A minibinder against the ADP-ribose pyrophosphatase YjhB

The surface we looked at was a patchwork of strands, loops and a short stretch of helix, with acidic and basic side chains lying beside exposed aromatic rings. It belonged to YjhB, a NUDIX-family ADP-ribose pyrophosphatase from Actinomycetes, and a helical binder of 87 residues covered it.

The target: MTDSAPPIPRIGARVLLIDPVGRVLLIHEHFDYFGQERRTHWITPGGGVEADETLQQAAAREVFEETGIVVEVAALAPVHQSRRIWSGGGNVYDQVDHFFVVTLDAAPAVVAASPTPAEVEAVIGYRWWSAAELSATQERLLPPDIADLLAGINSEAASNQVT

The starting binder: MEYTPEEERLRRRLARRLREMGPPSLRRAREEAEALGLRPEEVYGQLPAAGLRVLIKGIERAGLSAEEVLALAVRLVRRQRARRARQ

The two are predicted to dock like this:
């Protein structure tokens, strides 16, 4: 745990799940460990890539595990990539997240299950957000530019309706 | 001990993350693990998939150190045991 140690690489696959009215699903995560809040944010569903799976396979798996929503791997279209270097717990991380988009044919029921108190350490809740709500909120959003991403995706979809 | 395929995958992911971080100083967590009747390395084997996901998120999202991960695992095992005793 010194400045001489190389950053630990992290590769993630994340999904903008968009409902029929153009809202995106975000997860409210609260990390409060050992009497200290470590981080609170709203984040796209997703997580790290495991051995022997593609980015799209990881994205679909993480979506199902976190939300209960089933998405087809073939329906996941790449839309964005971000990279950040960050520190925590004496380590430095080099994080690259690959974002995919899928538009759902119907608004699925919001998964309302909360973990037991022993399991609440990382997940608090779920919400469908409009681009306007994202632009107006004071909440921490990940990715931080998600309002602009969603607005751009929705604008492109409207243009494609020409046919 | 028999694990589900999901638990096996999560255990491999956790082990990889711990190897990337290097071994922690374990003095305090060792004492807590021994109070459970376990060696520190055995604590992770007590957790179901949900607990393993909490540890992995602690590393990947909240930046927990290897020592903090073990201490969290011990806390989760204690909570799990207390819940089972009430049932």
């Amino acid at each position: 745990m010194t400045d001489s140690a190389p950053p630990i690489p992290r590769i993630g696959a994340r999904v903008l799940l968009i409902d029929p009215v153009g809202r995106v699903l975000l997860i409210h995560e609260h990390f409060d460990y050992f009497g200290q809040e470590r981080r609170t944010h709203w984040i796209t569903p997703g997580g790290g890539v495991e051995a022997d799976e593609t980015l799209q396979q990881a994205a679909a798996r993480e979506v199902f595990e976190e939300t209960g929503i089933v998405v087809e791997v073939a329906a996941l279209a790449p839309v964005h990539q971000s990279r950040r270097i960050w520190s925590g717990g004496g380590n430095v991380y080099d994080q690259v997240d690959h974002f995919f988009v899928v538009t759902l044919d119907a608004a699925p029921a919001v998964v309302a299950a909360s973990p037991t108190p022993a399991e609440v350490e990382a997940v608090i809740g779920y919400r469908w957000w409009s681009a306007a709500e994202l632009s107006a909120t004071q909440e921490r959003l990940l990715p931080p530019d998600i309002a602009d991403l969603l607005a751009g995706i929705n604008s492109e979809a409207a243009s494609n309706q020409v046919t | 001990m028999e694990y589900t395929p999901e638990e096996e995958r999560l255990r491999r992911r956790l082990a990889r993350r711990l190897r990337e971080m290097g071994p922690p100083s374990l003095r305090r967590a060792r004492e807590e693990a021994e109070a459970l009747g376990l060696r520190p390395e055995e604590v992770y084997g007590q957790l179901p998939a949900a607990g393993l996901r909490v540890l992995i998120k602690g590393i990947e999202r909240a930046g927990l150190s290897a020592e903090e991960v073990l201490a969290l695992a011990v806390r989760l095992v204690r909570r799990q045991r207390a819940r089972r005793a009430r049932q």

All the structures and changes in binding came from computation, and none from measurement. A script chose the mutations, and each candidate was built from and compared with the reference, the best design up to that point.

1. We began with V to F at position 54 and L to E at position 72. Binder V54, in helix 4, had only grazed target Y33 and E119, while L72, in helix 5, rested against Y33. Predicted binding was stronger, and this became the reference. F54 lay against target Y33 and A122, with a backbone hydrogen bond to Y33, and E72 reached Y33 and F34, hydrogen-bonding to the latter's backbone. The larger ring plausibly filled space that valine left open, though either mutation could have supplied the gain.

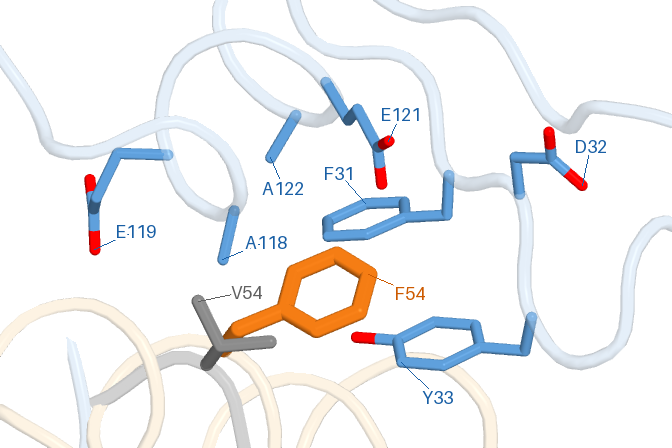
V to F at position 54 near target F31, Y33 and A122, with the old side chain gray, the new one orange and target residues blue. Dashes in these pictures mark polar contacts in a single prediction; some don't hold up in repeat predictions, and the text doesn't count them.

2. Next came E to R at position 8, S to Q at position 25 and P to S at position 48, in helix 1, helix 2 and a loop. None of the old residues touched the target consistently. The set was expected to help and was kept. The new residues made no lasting contact either, and although binder E20 regained a contact with target I8, the interface offered little explanation.

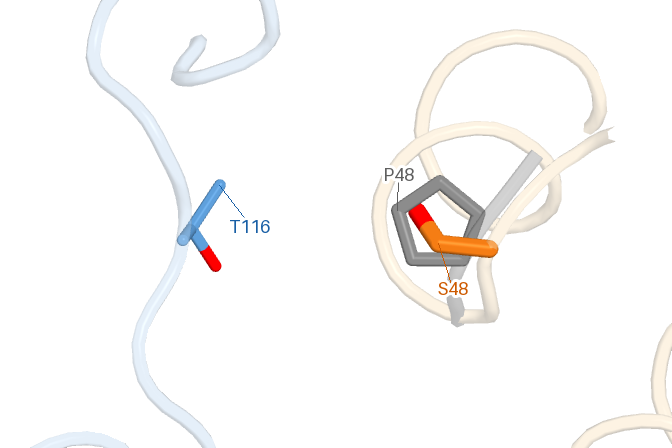
P to S at position 48, with target T116.

3. This candidate altered helix 4: A to S at position 50, G to S at position 51 and A to V at position 62. Both A50 and G51 had brushed target V120, and A62 had skimmed Y33 and R38. Predicted binding strengthened, so all three were carried forward. S50 stayed peripheral, but S51 hydrogen-bonded to target E119, as S48 now did, and V62 nestled against target F31, Y33 and R38. Hydroxyls suit a carboxylate and valine suits aromatic rings, so both patches may have contributed.

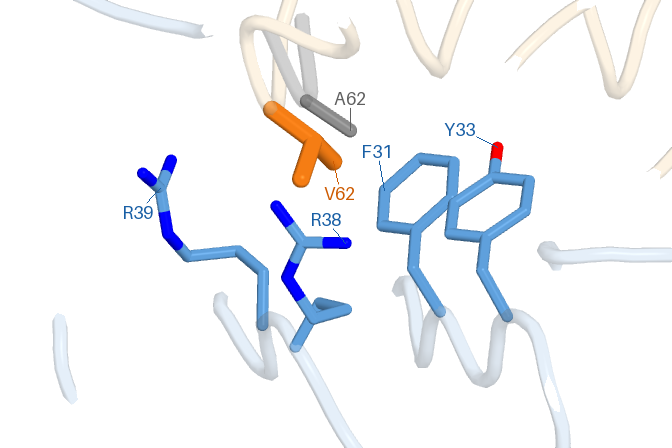
A to V at position 62, with target F31, Y33, R38 and R39.

4. Here the only mutation was L to E at position 38, a binder loop site with no stable target contact. It was expected to help, and it joined the reference. The glutamate also stayed clear of the target. Perhaps a charge suited the solvent better than leucine did, but contacts did not explain the gain.

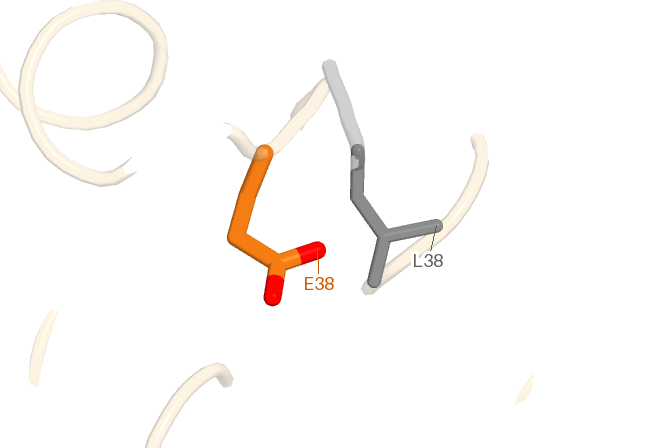
L to E at position 38, with no target residue near enough to draw.

5. We then saw E to Q at position 60, in helix 4, where the glutamate had lightly touched target R10, G48 and W86. Predicted binding was much weaker, and the mutation was dropped. The binder could no longer be placed reliably. Since glutamine keeps the size but loses the charge, attraction to nearby target arginines may have mattered more than the slight contacts suggested.

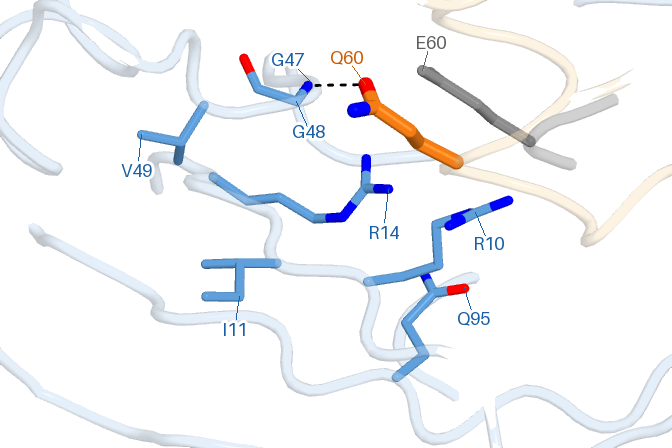
E to Q at position 60, with target R10, R14 and G48.

6. This candidate combined R to W at position 16, S to K at position 51 and R to E at position 61. Binder R16 had grazed target E50, and S51 had bonded to E119. Binder R61, in helix 4, had formed salt bridges with target E29 and E66 and hydrogen-bonded to the backbone of G46. The combination was expected to hurt badly and was set aside. No dependable arrangement emerged. A glutamate facing target carboxylates was a likely cause, though not an isolated one.

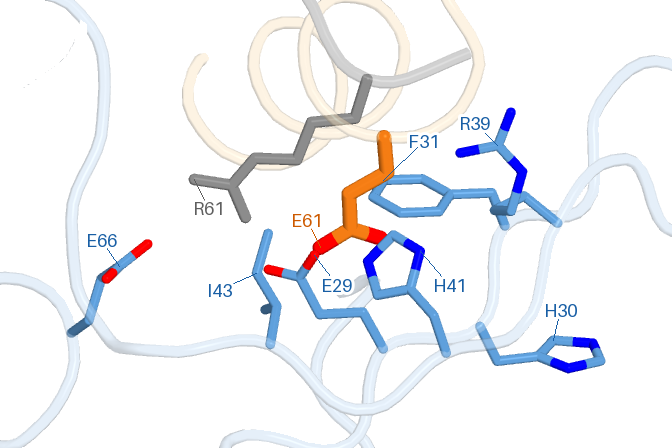
R to E at position 61, overlaid on the reference's pose beside target E29 and E66.

7. Now came R to V at position 17, F to K at position 54 and R to I at position 61. Binder R17 had lain against target R10 despite their like charges, F54 among target F31, Y33 and V120 to A122, and R61 between E29 and E66. The reference stayed, as predicted binding fell sharply. With the complex uncertain, we could only infer that losing both aromatic packing and salt bridges outweighed any relief from repulsion.

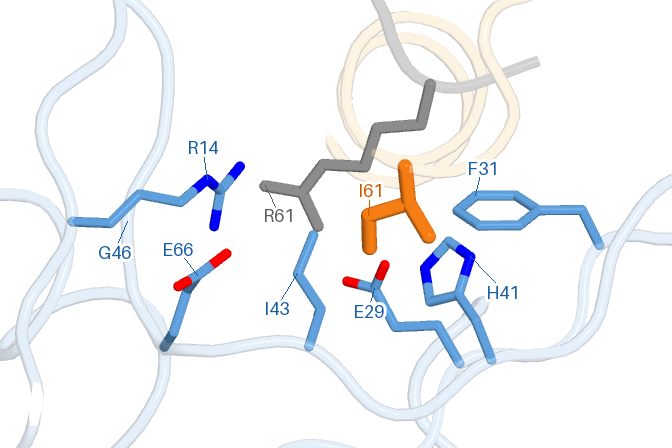
R to I at position 61, overlaid on the reference's pose near target R14, E29 and E66.

8. R to E at position 61 returned, with R to I at position 79. The first arginine had bridged target E29 and E66, while the second, in helix 5, hardly reached E119. The pair was expected to hurt greatly and was discarded. Neither new residue held a target contact, and binder V62, A71 and Q80 lost contacts too. Charge reversal at 61 seemed the likelier culprit, given how little R79 had touched.

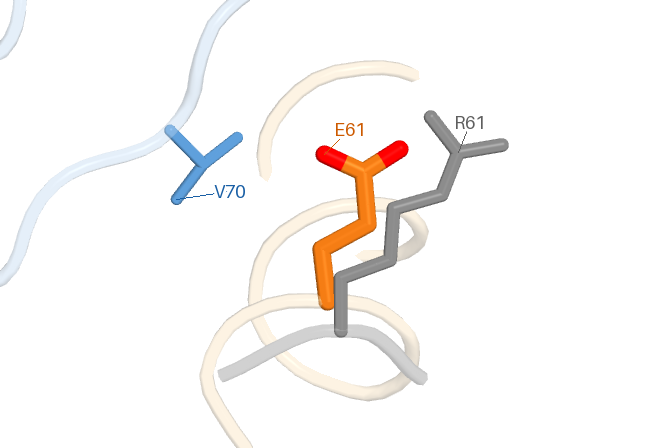
R to E at position 61, with the old binder laid onto the new pose and target V70 drawn.

9. The mutations here were F to N at position 54, E to D at position 72 and R to Y at position 79. Binder F54 and E72 had both leaned on target Y33, and R79 had skirted E119. Predicted binding came out far weaker, leaving the reference in place. The binder found no trustworthy position, possibly because the smaller asparagine and aspartate covered the target's aromatic loop poorly.

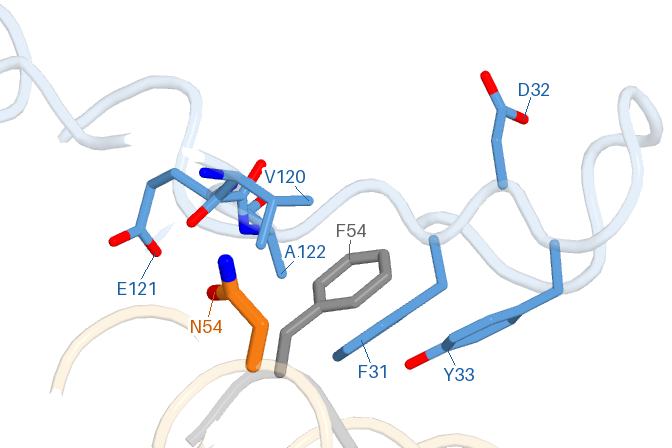
F to N at position 54, overlaid on the reference's pose near target F31, Y33 and A122.

10. Three starting residues came back: S to P at position 48, F to V at position 54 and V to A at position 62. Binder S48 had bonded to target E119, while F54 and V62 shared F31 and Y33. These reversions were expected to hurt severely and were not kept. The binding mode became uncertain. Shrinking both hydrophobic side chains probably loosened the fit, although proline also removed a hydroxyl.

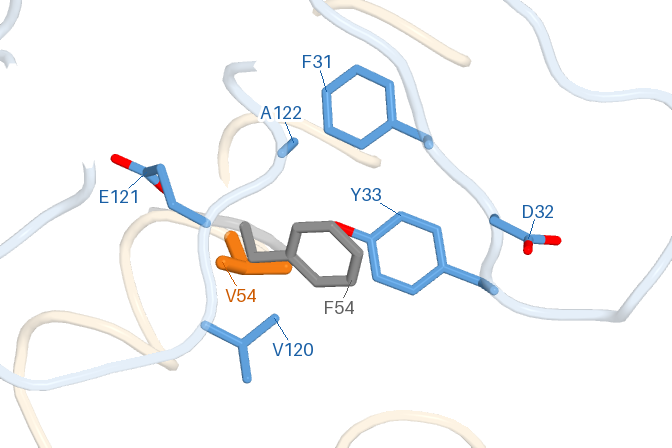
F to V at position 54, with target F31, Y33 and V120 to A122.

11. This candidate carried K to I at position 57, E to Q at position 60 and R to M at position 61. Binder K57 and R61 had both paired with target E29, and E60 had sat near R10. Much weaker binding was predicted, so the reference stood. No convincing complex formed. Neutralizing this face of helix 4 presumably spoiled its charge match, but Q60 alone had already been very costly.

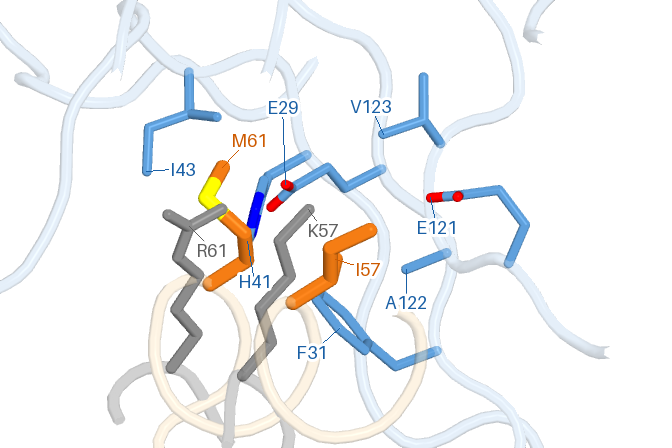
R to M at position 61 and K to I at position 57, overlaid on the reference's pose near target E29 and F31.

12. We next had E to F at position 60 and R to E at position 61, replacing the acid near target R10 and the base that met E29 and E66. Together they were expected to do great harm, and neither was retained. The binder's placement was unresolved, which fitted the idea that these neighbours each needed their original charge.

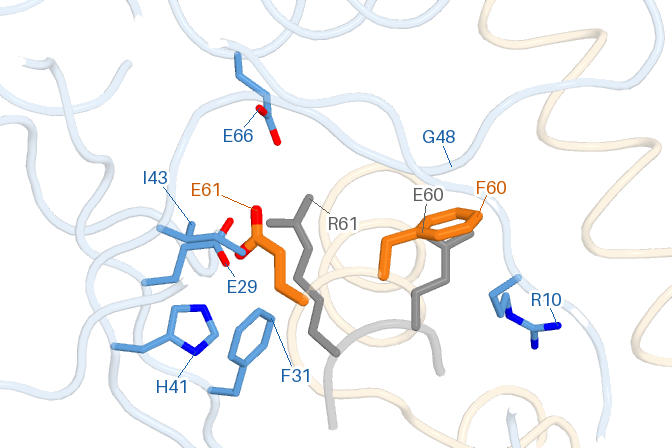
R to E at position 61 and E to F at position 60, overlaid on the reference's pose near target R10, E29 and E66.

13. Then came M to F at position 21, S to P at position 51 and R to Y at position 61. These binder residues had contacted target N91, E119 and the E29 and E66 pair, respectively. Predicted binding dropped steeply, and the candidate was passed over. Its docking was unreliable. Tyrosine could not supply salt bridges, and proline may also have disturbed helix 4.

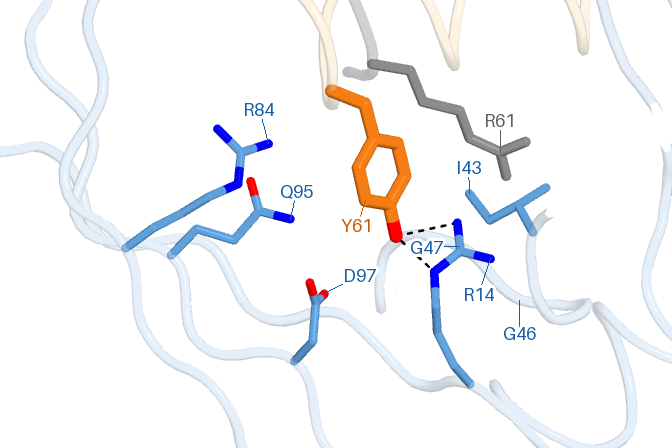
R to Y at position 61, with target R14, I43 and G46.

14. E to W at position 72 stood alone, replacing a side chain that lay along target Y33 and F34. Predicted binding was essentially unchanged, so the reference kept its glutamate. Tryptophan touched only Y33, and the hydrogen bonds from binder S48, S51 and F54 disappeared. Either the large ring compensated, or those bonds contributed little.

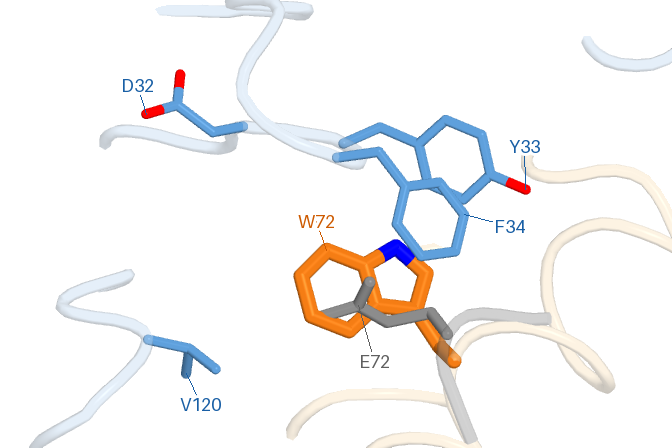
E to W at position 72, with target Y33, F34 and V120.

15. This candidate had R to Y at position 17, S to Q at position 48 and S to L at position 51. The arginine had lain against target R10, and both serines had bonded to E119. The trio was expected to hurt substantially and was rejected. No clear pose remained. Since candidate 14 had tolerated losing the serine bonds, crowding by larger residues or the loss of binder R17 seemed more plausible causes.

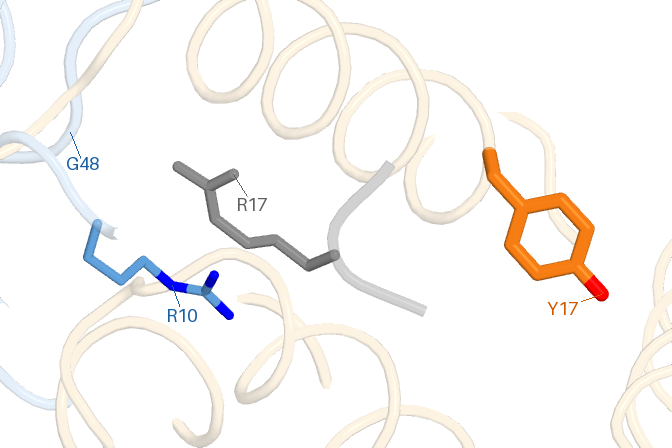
R to Y at position 17, overlaid on the reference's pose near target R10 and G48.

16. Here we had F to R at position 54, G to A at position 58 and E to A at position 72. All three old residues had engaged target Y33, G58 through a backbone hydrogen bond. Predicted binding was far weaker, and the reference held. R54 bonded to the backbone of target V120 and touched A122, while both alanines met F34. None contacted Y33 any longer, which may have explained the loss.

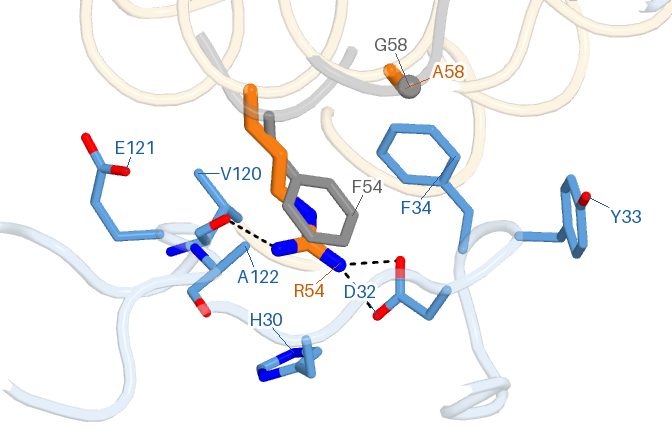
F to R at position 54 and G to A at position 58, with target Y33, F34, V120 and A122.

The best design overall was candidate 4, which carried all the mutations of the first four candidates. Its modelled interface was confident, and its predicted binding was far stronger than that of the start.

Its sequence: MEYTPEERRLRRRLARRLREMGPPQLRRAREEAEALGERPEEVYGQLSASSLRFLIKGIERVGLSAEEVLAEAVRLVRRQRARRARQ

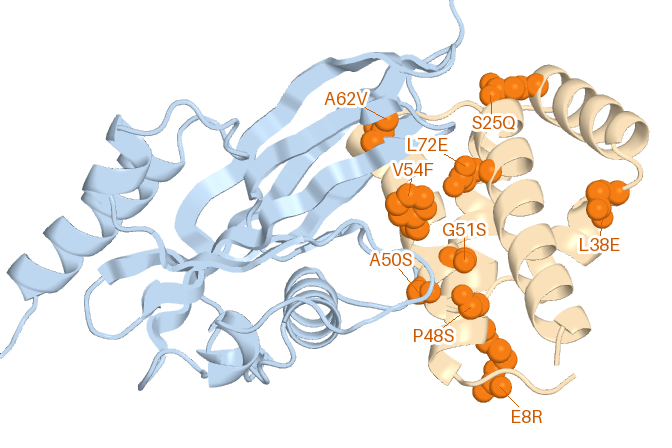
The final complex, with the target pale blue, the binder pale orange and side chains that differ from the start as orange spheres.

So what did this target want? The predictions favored a helix 4 that matched both its charges and its rings. For charge, that meant binder K57 and R61 facing target E29, with R61 also reaching E66, and an acid at position 60, the clearest single-residue preference. Every candidate lacking R61 fared far worse, though each carried other mutations. For the rings, it meant an aromatic F54 and a compact, hydrophobic V62 against target F31 and Y33, with G58 close alongside.

Around that core, the predictions favored small serines at binder positions 48 and 51 near target E119, and glutamate over leucine at position 38, away from the interface. Position 72 accepted glutamate or tryptophan. Binder R9, R13, E20 and E68 supplied further salt bridges but were never varied. The changes to avoid, as far as these mostly combined mutations could tell us, were neutralizing or reversing the charges on helix 4, putting small or polar residues at 54, and replacing S51 with a bulky residue or proline.